# A nanobody against a bacterial DinB family protein

A glutamate stands out from one helix of the target, a bacterial DinB family protein, its charge set close to a patch of leucines. The site studied here spans that helical surface and the neighbouring N-terminal loop. Every structure and binding outcome below is computed, not measured.

Target sequence: MVQRPPEVWMRGAIPGYPALLQPVVHSLLQSLEEVQRHIASVDPERLWARPHGAASAGYHVGHAAGSLDRLLTYARGEQLSAAQFAALKQEGEPDMAPDAAIRLADEFARAIERGLAQVSETSEWTLGEPRAVGRAQLPSTVLGLLFHAAEHTQRHMGQMVITLKIVG

Starting nanobody: QVQLQESGGGLVQAGGSLRLSCAASGSLDDFKYLGWYRQAPGKEREQVAGILLRTVPFYADSVKGRFTISRDNDTVYLQMNSLKPEDTAVYYCAASLYFGTSGGDGYHYWGQGTQVTVSS

Computed backbone of the complex, before any changes:
């Protein structure tokens, strides 16, 4: 039996990424492993249960995937499309099919893969470039958005884990 | 339990091309890393190219722009163009269930290798 490795940040550099982007990559990969470990056997009732009206585990995972897509769009210097605004409005709708957790985990994995691809194409020299967020044009940077995309995702993974324990 | 088998190696003149294939005996869908390493005589094994998850390729600086890694189902390919004598090595296919830099410990599955020889 192969012993489970430590958290991703303790496993050294991930090939294909510059040093300044390693924390972003480590966090995204850690989030992926947490979804895969914690969601795989969750039935739809537990997945979508709302303890005391708080958000469900399913909502946390789906929202993290959608938010990652939107934050990475801003990191590219782009505005959100009408389709992305529509998707946000529909985000987190419960899916009671028996395979809902598997499909949600796969959807999350694909969002992580797209994020990793974008980060691999991001030059260290651009990390300080200004970026505007949302219709209000709030100021940020390439690095600020990439970091927030990773930490926001991981913050929702922590909320997913505790929600599953509470409804358990 | 996955077995990996390389093919496509051989002798080629500098500037030429070869395409390596790595066939897997089972599904590669659970692997976090798929890739190619090489080892020249008297040198340490080094990473050449890989795919993170299913779709994110990366390359060693020495092969960027010349080599292309790809995957089709349970086969991994390495297209090697503009070959140089320095590319001469045994090329190994590798797969890992975990992210990280551990080569050859308990996390990687290895093929037996295929020889690539580039003559001047």
């Amino acid at each position: 039996m192969v012993q489970r490795p430590p958290e991703v940040w303790m496993r050294g550099a991930i090939p294909g990424y510059p040093a300044l982007l390693q924390p972003v990559v480590h966090s995204l990969l850690q989030s992926l492993e947490e979804v895969q470990r914690h969601i795989a056997s969750v039935d739809p009732e537990r997945l979508w249960a709302r303890p005391h009206g708080a958000a469900s585990a399913g909502y946390h995972v789906g929202h993290a995937a959608g938010s990652l897509d939107r934050l990475l769009t801003y990191a590219r210097g782009e505005q959100l499309s009408a389709a992305q605004f529509a998707a946000l409005k529909q985000e987190g709708e419960p899916d009671m099919a028996p395979d809902a957790a598997i499909r949600l985990a796969d959807e999350f994995a694909r969002a992580i893969e797209r994020g990793l691809a974008q980060v691999s194409e991001t030059s260290e020299w651009t990390l300080g470039e200004p970026r505007a967020v949302g219709r209000a044009q709030l100021p940020s940077t390439v690095l600020g958005l990439l970091f927030h995309a990773a930490e926001h995702t991981q913050r929702h993974m922590g909320q997913m884990v505790i929600t599953l324990k509470i409804v358990g | 339990q996955v077995q990996l088998q390389e093919s496509g190696g051989g002798l080629v003149q500098a500037g030429g091309s070869l395409r390596l294939s790595c066939a897997a005996s089972g599904s590669l869908d659970d692997f976090k890393y798929l890739g190619w390493y090489r080892q020249a005589p008297g040198k340490e094994r080094e990473q050449v190219a890989g795919i993170l998850l299913r779709t994110v390729p990366f390359y060693a600086d020495s092969v960027k722009g010349r080599f292309t890694i790809s995957r089709d189902n349970d086969t991994v390919y390495l297209q090697m163009n503009s070959l140089k004598p320095e590319d001469t090595a045994v090329y190994y296919c590798a797969a890992s269930l975990y992210f990280g830099t551990s080569g050859g410990d308990g996390y990687h599955y290895w093929g037996q290798g295929t020889q690539v020889t580039v003559s001047s």

Numbering runs sequentially along each chain, with no antibody scheme. At the start, the binder's CDR2 lies against the helix bearing that glutamate, Glu113, and against the target loop from Ile14 to Tyr17. CDR3 meets the target's N-terminal stretch and the helix bearing Leu29 and Glu33, while CDR1 reaches Gln36.

Each variant is compared with the parent, the best design so far. Substitutions are always in the binder.

## Aspartate in place of Tyr98

Aspartate in place of Tyr98 leaves a weaker binder in the prediction. The CDR3 tyrosine rests on target Pro5, whereas the aspartate forms a salt bridge with target Arg11. Binder Thr55 gains contact with Glu113, but Leu52 leaves Tyr17. An exposed ion pair probably repays too little for the lost ring-on-proline packing.

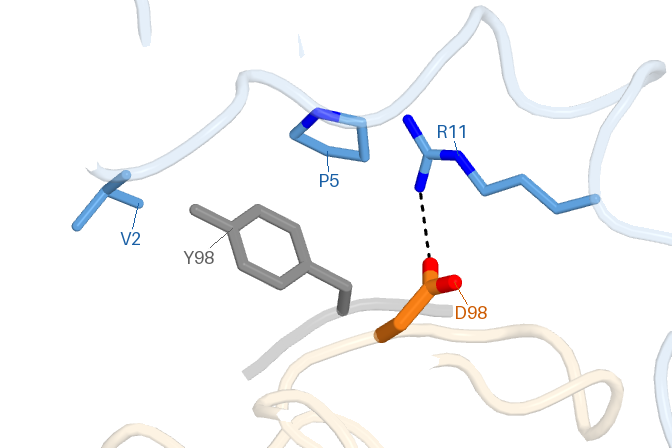
Aspartate in place of Tyr98 near target Val2, Pro5 and Arg11, with the old side chain gray, the new one orange and target residues blue. Each close-up shows one of several predicted models, with close polar atoms joined by dashes; the description keeps to bonds found in a majority of the models.

## Isoleucine in place of Thr101

For this binder, isoleucine in place of Thr101 is predicted to be binding-neutral. The CDR3 threonine touches target Ala13 and makes a backbone-to-backbone hydrogen bond with Arg11. Isoleucine instead lies against Pro5 and Arg11, and binder Phe58 loses target Gly16. The new packing may roughly offset the losses, and the parent stays.

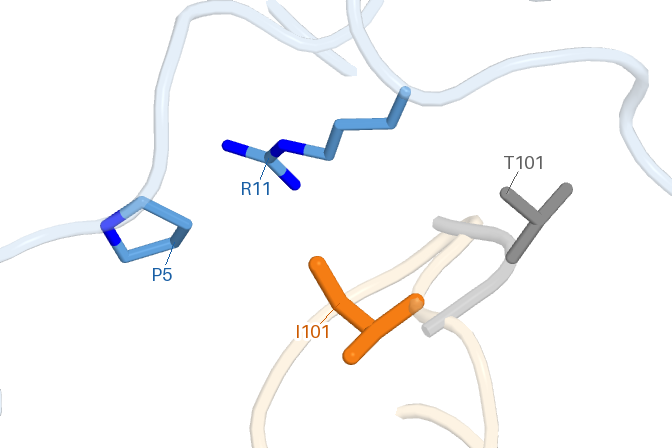
Isoleucine in place of Thr101 by target Pro5 and Arg11, with the old binder overlaid on the new pose.

## Aspartate in place of Leu52

Aspartate in place of Leu52 is computed to be strongly affinity-lowering. In the parent, this CDR2 leucine nestles against target Ile14 and Tyr17. The variant cannot be placed reliably on the target, so its contacts are unknown. A likely cause is the cost of burying a carboxylate among nonpolar groups.

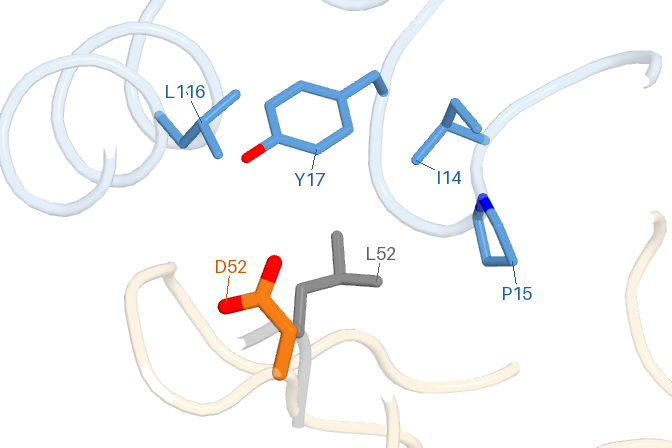
Aspartate in place of Leu52, overlaid on the parent's pose, with target Ile14, Pro15, Tyr17 and Leu116.

## Glutamine in place of Tyr33

The variant with glutamine in place of Tyr33 is predicted to bind the target better, and becomes the parent. The CDR1 tyrosine has no consistent target contact, and glutamine only grazes Ile14 and Pro15. Binder Tyr98 picks up target Val2, while framework Gln47 leaves Pro15. These small changes do not explain the gain.

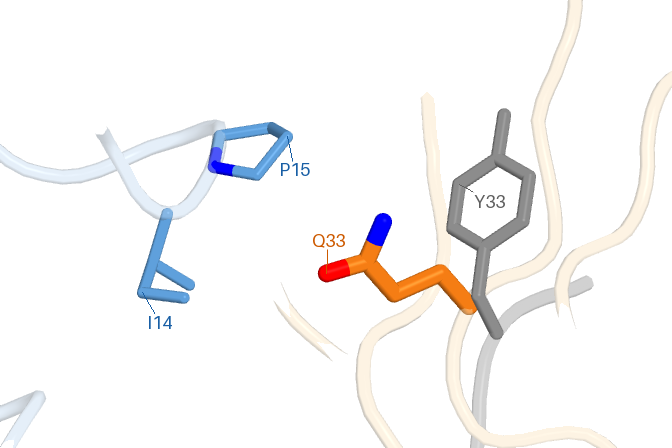
Glutamine in place of Tyr33 beside target Ile14 and Pro15.

## Isoleucine in place of Val56

Isoleucine in place of Val56 makes the modelled binder stickier toward the target and is carried forward. Both CDR2 residues sit on target Leu116 and Ala117, but isoleucine also reaches Glu113. Its extra carbon plausibly covers the helix more fully while keeping valine's branched shape. The gain comes even though binder Thr55 loses a hydrogen bond to Glu113 and Tyr98 leaves Val2.

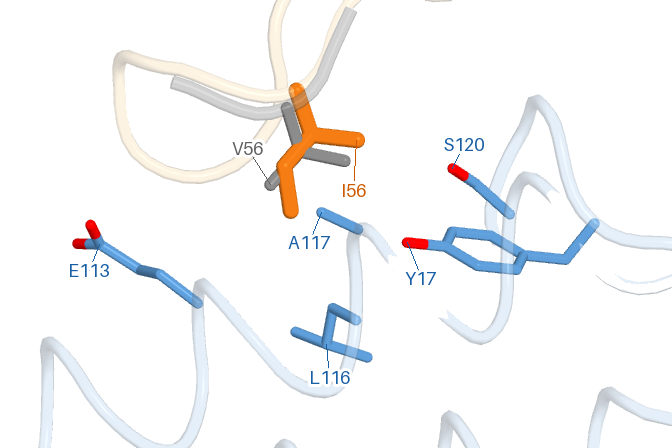
Isoleucine in place of Val56 with target Tyr17, Glu113, Leu116, Ala117 and Ser120.

## Aspartate in place of Gly100

Aspartate in place of Gly100 yields a binder predicted to be weaker. The CDR3 glycine skims the target loop from Arg11 to Ile14, while aspartate presses on Arg11 without a salt bridge.

Contacts around CDR2 rearrange too. Binder Leu52 trades Ile14 and Tyr17 for Leu29, Ile56 loses Ala117, Phe58 gains Ile14, and Tyr59 makes a backbone hydrogen bond with Gly16. A side chain here may crowd the loop and disturb nearby packing.

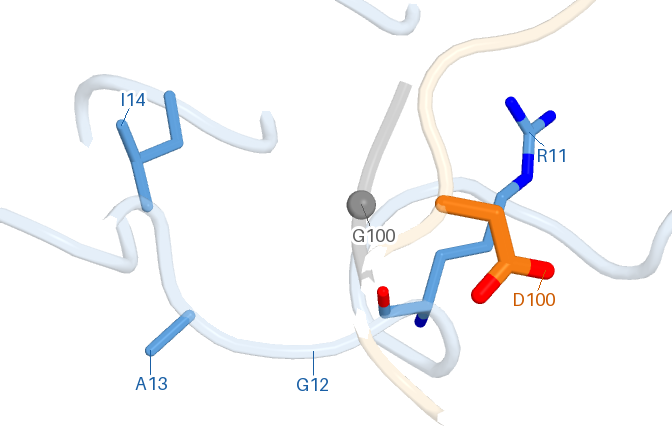
Aspartate in place of Gly100 along target Arg11, Gly12, Ala13 and Ile14.

## Serine in place of Thr55

Serine in place of Thr55 neither helps nor hinders predicted binding. Either CDR2 residue just brushes target Glu113, so threonine's methyl group seems dispensable. The backbone of binder Phe99 gains a hydrogen bond to Arg11, with no evident benefit. The parent keeps threonine.

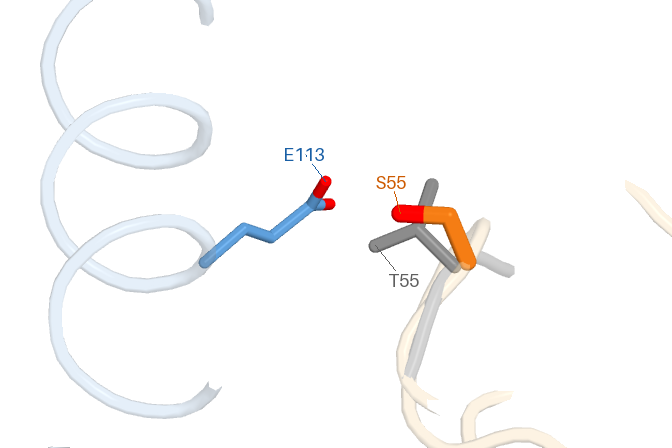
Serine in place of Thr55 next to target Glu113.

## Glycine in place of Lys32

Glycine in place of Lys32 is affinity-lowering in the model. The CDR1 lysine hydrogen-bonds to target Gln36, and glycine makes no lasting contact. Binder Thr55 gains packing and hydrogen bonds with Glu113, but Leu52 loses Ile14, Phe58 loses Gly16, and Thr101 loses its backbone bond to Arg11. The lysine may help to seat the binder as a whole.

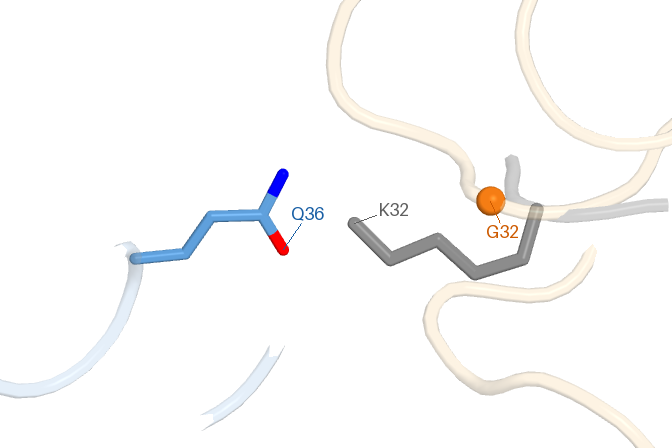
Glycine in place of Lys32 opposite target Gln36.

## Tryptophan in place of Phe99

The variant with tryptophan in place of Phe99 is expected to bind the target worse. The CDR3 phenylalanine lies on target Leu29 and Glu33. Tryptophan keeps both, adds Leu32, and hydrogen-bonds to Arg11 through its backbone. The added contacts do not account for the decline, though the larger ring may fit awkwardly.

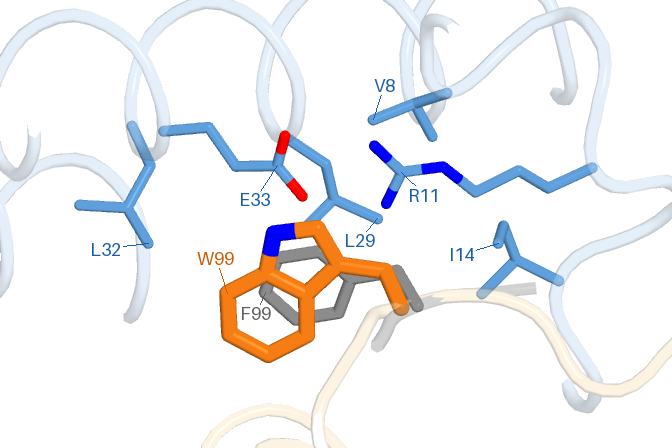
Tryptophan in place of Phe99 among target Val8, Arg11, Ile14, Leu29, Leu32 and Glu33.

## Isoleucine in place of Leu53

Isoleucine in place of Leu53 renders the binder less sticky toward the target in the prediction. The CDR2 leucine touches target Leu32 and Glu113, and isoleucine adds Leu29, Ile112 and Leu116.

However, the binder shifts. Its Leu52 leaves Ile14 and Tyr17 and its Phe58 leaves Gly16, while CDR3 gains contacts with Pro5, Arg11 and Leu32. Branching nearer the backbone may improve local packing at the expense of the grip on the target loop.

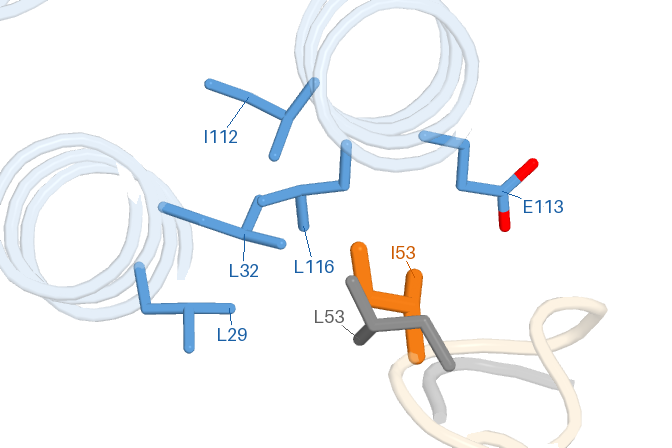
Isoleucine in place of Leu53 among target Leu29, Leu32, Ile112, Glu113 and Leu116.

## Methionine in place of Phe99

Methionine in place of Phe99 leaves the binder weaker by prediction. It keeps target Glu33, swaps Leu29 for Leu32, and makes a backbone hydrogen bond to Arg11. The pose moves: binder Tyr98 and Tyr107 reach Arg4, but Leu52 loses Ile14 and Tyr17, and Ile56 loses Ala117. A flexible chain apparently cannot hold the position as the flat ring does.

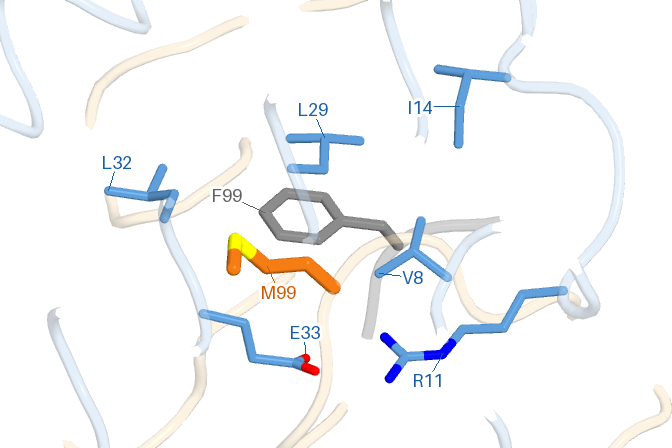
Methionine in place of Phe99 with target Val8, Arg11, Ile14, Leu29, Leu32 and Glu33.

## Glutamine in place of Lys32

For this binder, glutamine in place of Lys32 hinders predicted binding, although the hydrogen bond to target Gln36 survives. Binder Phe99 gains Leu32 and a backbone bond to Arg11, and Tyr107 gains Val2. Meanwhile Leu52 loses Ile14 and Tyr17, and Thr101 loses its bond to Arg11. Together with the glycine variant, this suggests that lysine's length or charge matters beyond the hydrogen bond itself.

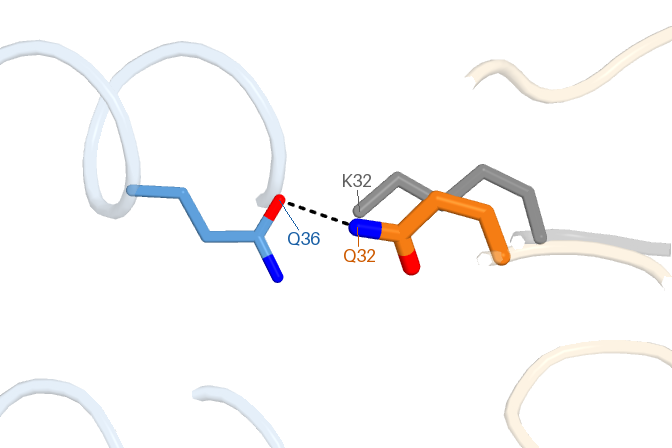
Glutamine in place of Lys32 facing target Gln36.

## Leucine in place of Phe99

Leucine in place of Phe99 is predicted to lower affinity sharply. Like methionine, it keeps target Glu33 and exchanges Leu29 for Leu32, and its backbone hydrogen-bonds to Arg11 and Glu33.

The binder again shifts, taking Leu52 off Ile14 and Tyr17 and Ile56 off Ala117. New hydrogen bonds from binder Tyr59 and Lys64 to the Gly16 backbone do not compensate, nor does Thr101 meeting Pro5. Hydrophobicity alone seems insufficient at position 99.

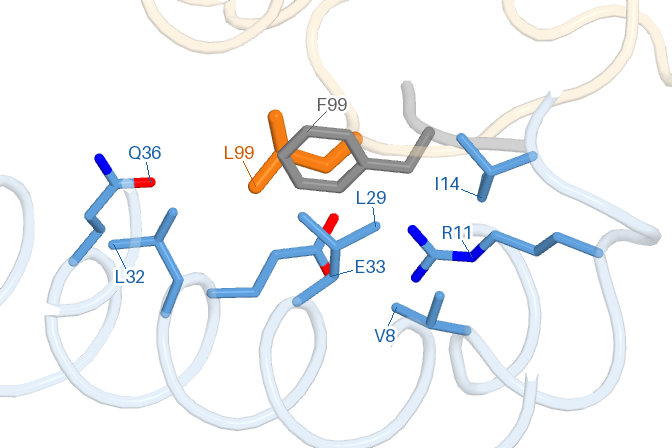
Leucine in place of Phe99 with target Val8, Arg11, Ile14, Leu29, Leu32, Glu33 and Gln36.

## Tyrosine in place of Phe99

The variant with tyrosine in place of Phe99 binds the target about as well in the model. It retains target Leu29 and Glu33 and adds Val8, with no change elsewhere. Taken together, the variants here point to a preference for a single six-membered aromatic ring. The parent keeps phenylalanine.

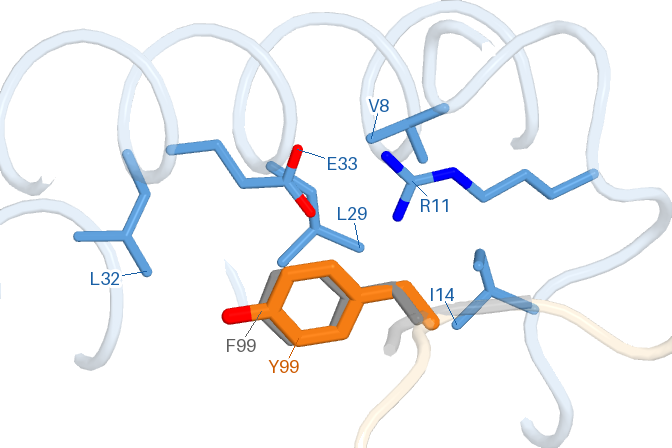
Tyrosine in place of Phe99 amid target Val8, Arg11, Ile14, Leu29, Leu32 and Glu33.

## Serine, glycine, alanine and asparagine in place of Thr55, Thr101, Ser102 and Gly106

Serine in place of Thr55, glycine in place of Thr101, alanine in place of Ser102 and asparagine in place of Gly106 together make the binder stickier in the prediction. This variant becomes the parent.

In CDR2, Ser55 now hydrogen-bonds to target Glu113 through both backbone and side chain. Unchanged Arg54 adds a backbone hydrogen bond and a salt bridge to the same glutamate, while Leu52 loses Ile14.

In CDR3, Gly101 keeps the backbone bond with Arg11 but gives up Pro15. Ala102 loses serine's packing and backbone bond with Arg11 and only grazes Ala13 and Pro15, while the Phe99 backbone gains a bond to Arg11. Position 106 stays clear of the target.

The polar network around Glu113 is a plausible source of the gain, but no single substitution can be credited. Ser55 alone was neutral.

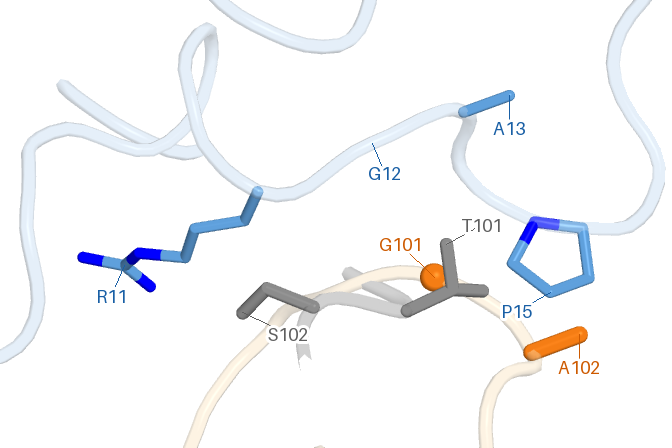
Glycine in place of Thr101 and alanine in place of Ser102 along target Arg11, Gly12, Ala13 and Pro15.

## Valine, asparagine, glutamine and arginine in place of Leu52, Arg54, Phe58 and Tyr98

Valine in place of Leu52, asparagine in place of Arg54, glutamine in place of Phe58 and arginine in place of Tyr98 leave a far weaker predicted binder. No trustworthy pose emerges.

In the parent, Leu52 rests on target Tyr17, Arg54 on Arg110 and Glu113, Phe58 on Pro15 and Gly16, and Tyr98 on Pro5. Shortening the leucine and removing both rings and the salt-bridge partner probably costs too much at once, but the individual effects cannot be separated.

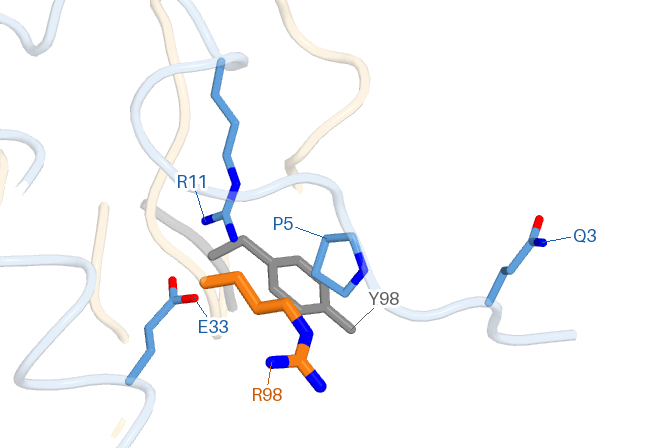
Arginine in place of Tyr98 with target Gln3, Pro5, Arg11 and Glu33.

## Serine, tyrosine, leucine and aspartate in place of Arg54, Ser55, Gly100 and Ala102

Serine in place of Arg54, tyrosine in place of Ser55, leucine in place of Gly100 and aspartate in place of Ala102 greatly hinder predicted binding.

Ser54 only brushes target Glu113, so the salt bridge and the Arg110 contact disappear. Tyr55 lies on Glu113 and hydrogen-bonds to the backbone there and at Arg114, replacing serine's bonds. Binder Ile56 loses Glu113.

Leu100 merely skims Ile14 and Pro15, while Asp102 rests on Gly12 and Ala13 and bonds to the Ala13 backbone. Binder Tyr98, Gly103 and Tyr107 gain contacts with Arg4, Arg11 and Val2, respectively. Disrupting the Glu113 network may outweigh these additions, though no substitution is isolated.

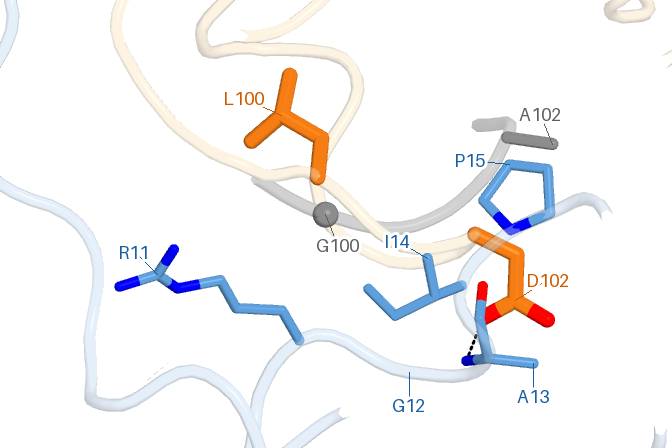
Aspartate in place of Ala102 and leucine in place of Gly100 along target Arg11, Gly12, Ala13, Ile14 and Pro15.

## Alanine in place of Ser96

Alanine in place of Ser96 is computed to be affinity-preserving. Neither residue at this CDR3 position makes a stable contact with the target, so the hydroxyl appears to matter little. The parent stays.

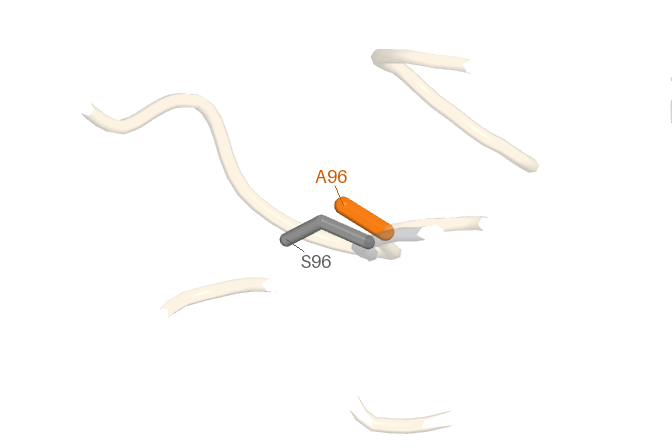
Alanine in place of Ser96, with no target residue near enough to draw.

## The resulting design

The best design carries Gln33, Ser55, Ile56, Gly101, Ala102 and Asn106. It is predicted to bind far better than the starting nanobody, with a confidently modelled interface.

Final sequence: QVQLQESGGGLVQAGGSLRLSCAASGSLDDFKQLGWYRQAPGKEREQVAGILLRSIPFYADSVKGRFTISRDNDTVYLQMNSLKPEDTAVYYCAASLYFGGAGGDNYHYWGQGTQVTVSS

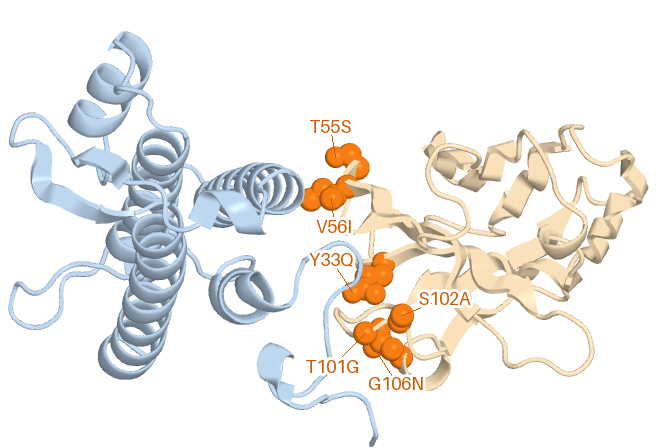
The whole final complex, with the target pale blue, the binder pale orange and side chains that differ from the start as orange spheres.

## What this target wants from a binder

The predictions favor a CDR2 that combines nonpolar packing with polar contacts to target Glu113. Binder Leu52 lies on Tyr17, Leu53 on Leu32 and Glu113, Ile56 on Glu113, Leu116 and Ala117, and Phe58 on Pro15 and Gly16. Shape matters, since isoleucine is preferred to valine at 56 but fares worse than leucine at 53. Arg54 and Ser55 supply the salt bridge and hydrogen bonds to Glu113, though the evidence for their value comes from combined substitutions.

In CDR3, the predictions favor phenylalanine or tyrosine at 99 against target Leu29 and Glu33, Tyr98 on Pro5, and Gly100 beside the target loop. Backbone hydrogen bonds hold Arg11, and positions 96 and 101 tolerate some change. In CDR1, they favor lysine at 32 facing Gln36, and glutamine over tyrosine at 33.

They disfavor aspartate at 52, 98 or 100, glycine or glutamine at 32, and tryptophan, methionine or leucine at 99. Extra contacts alone are a poor guide: several variants that add them while pulling Leu52 off target Tyr17 are predicted to bind worse.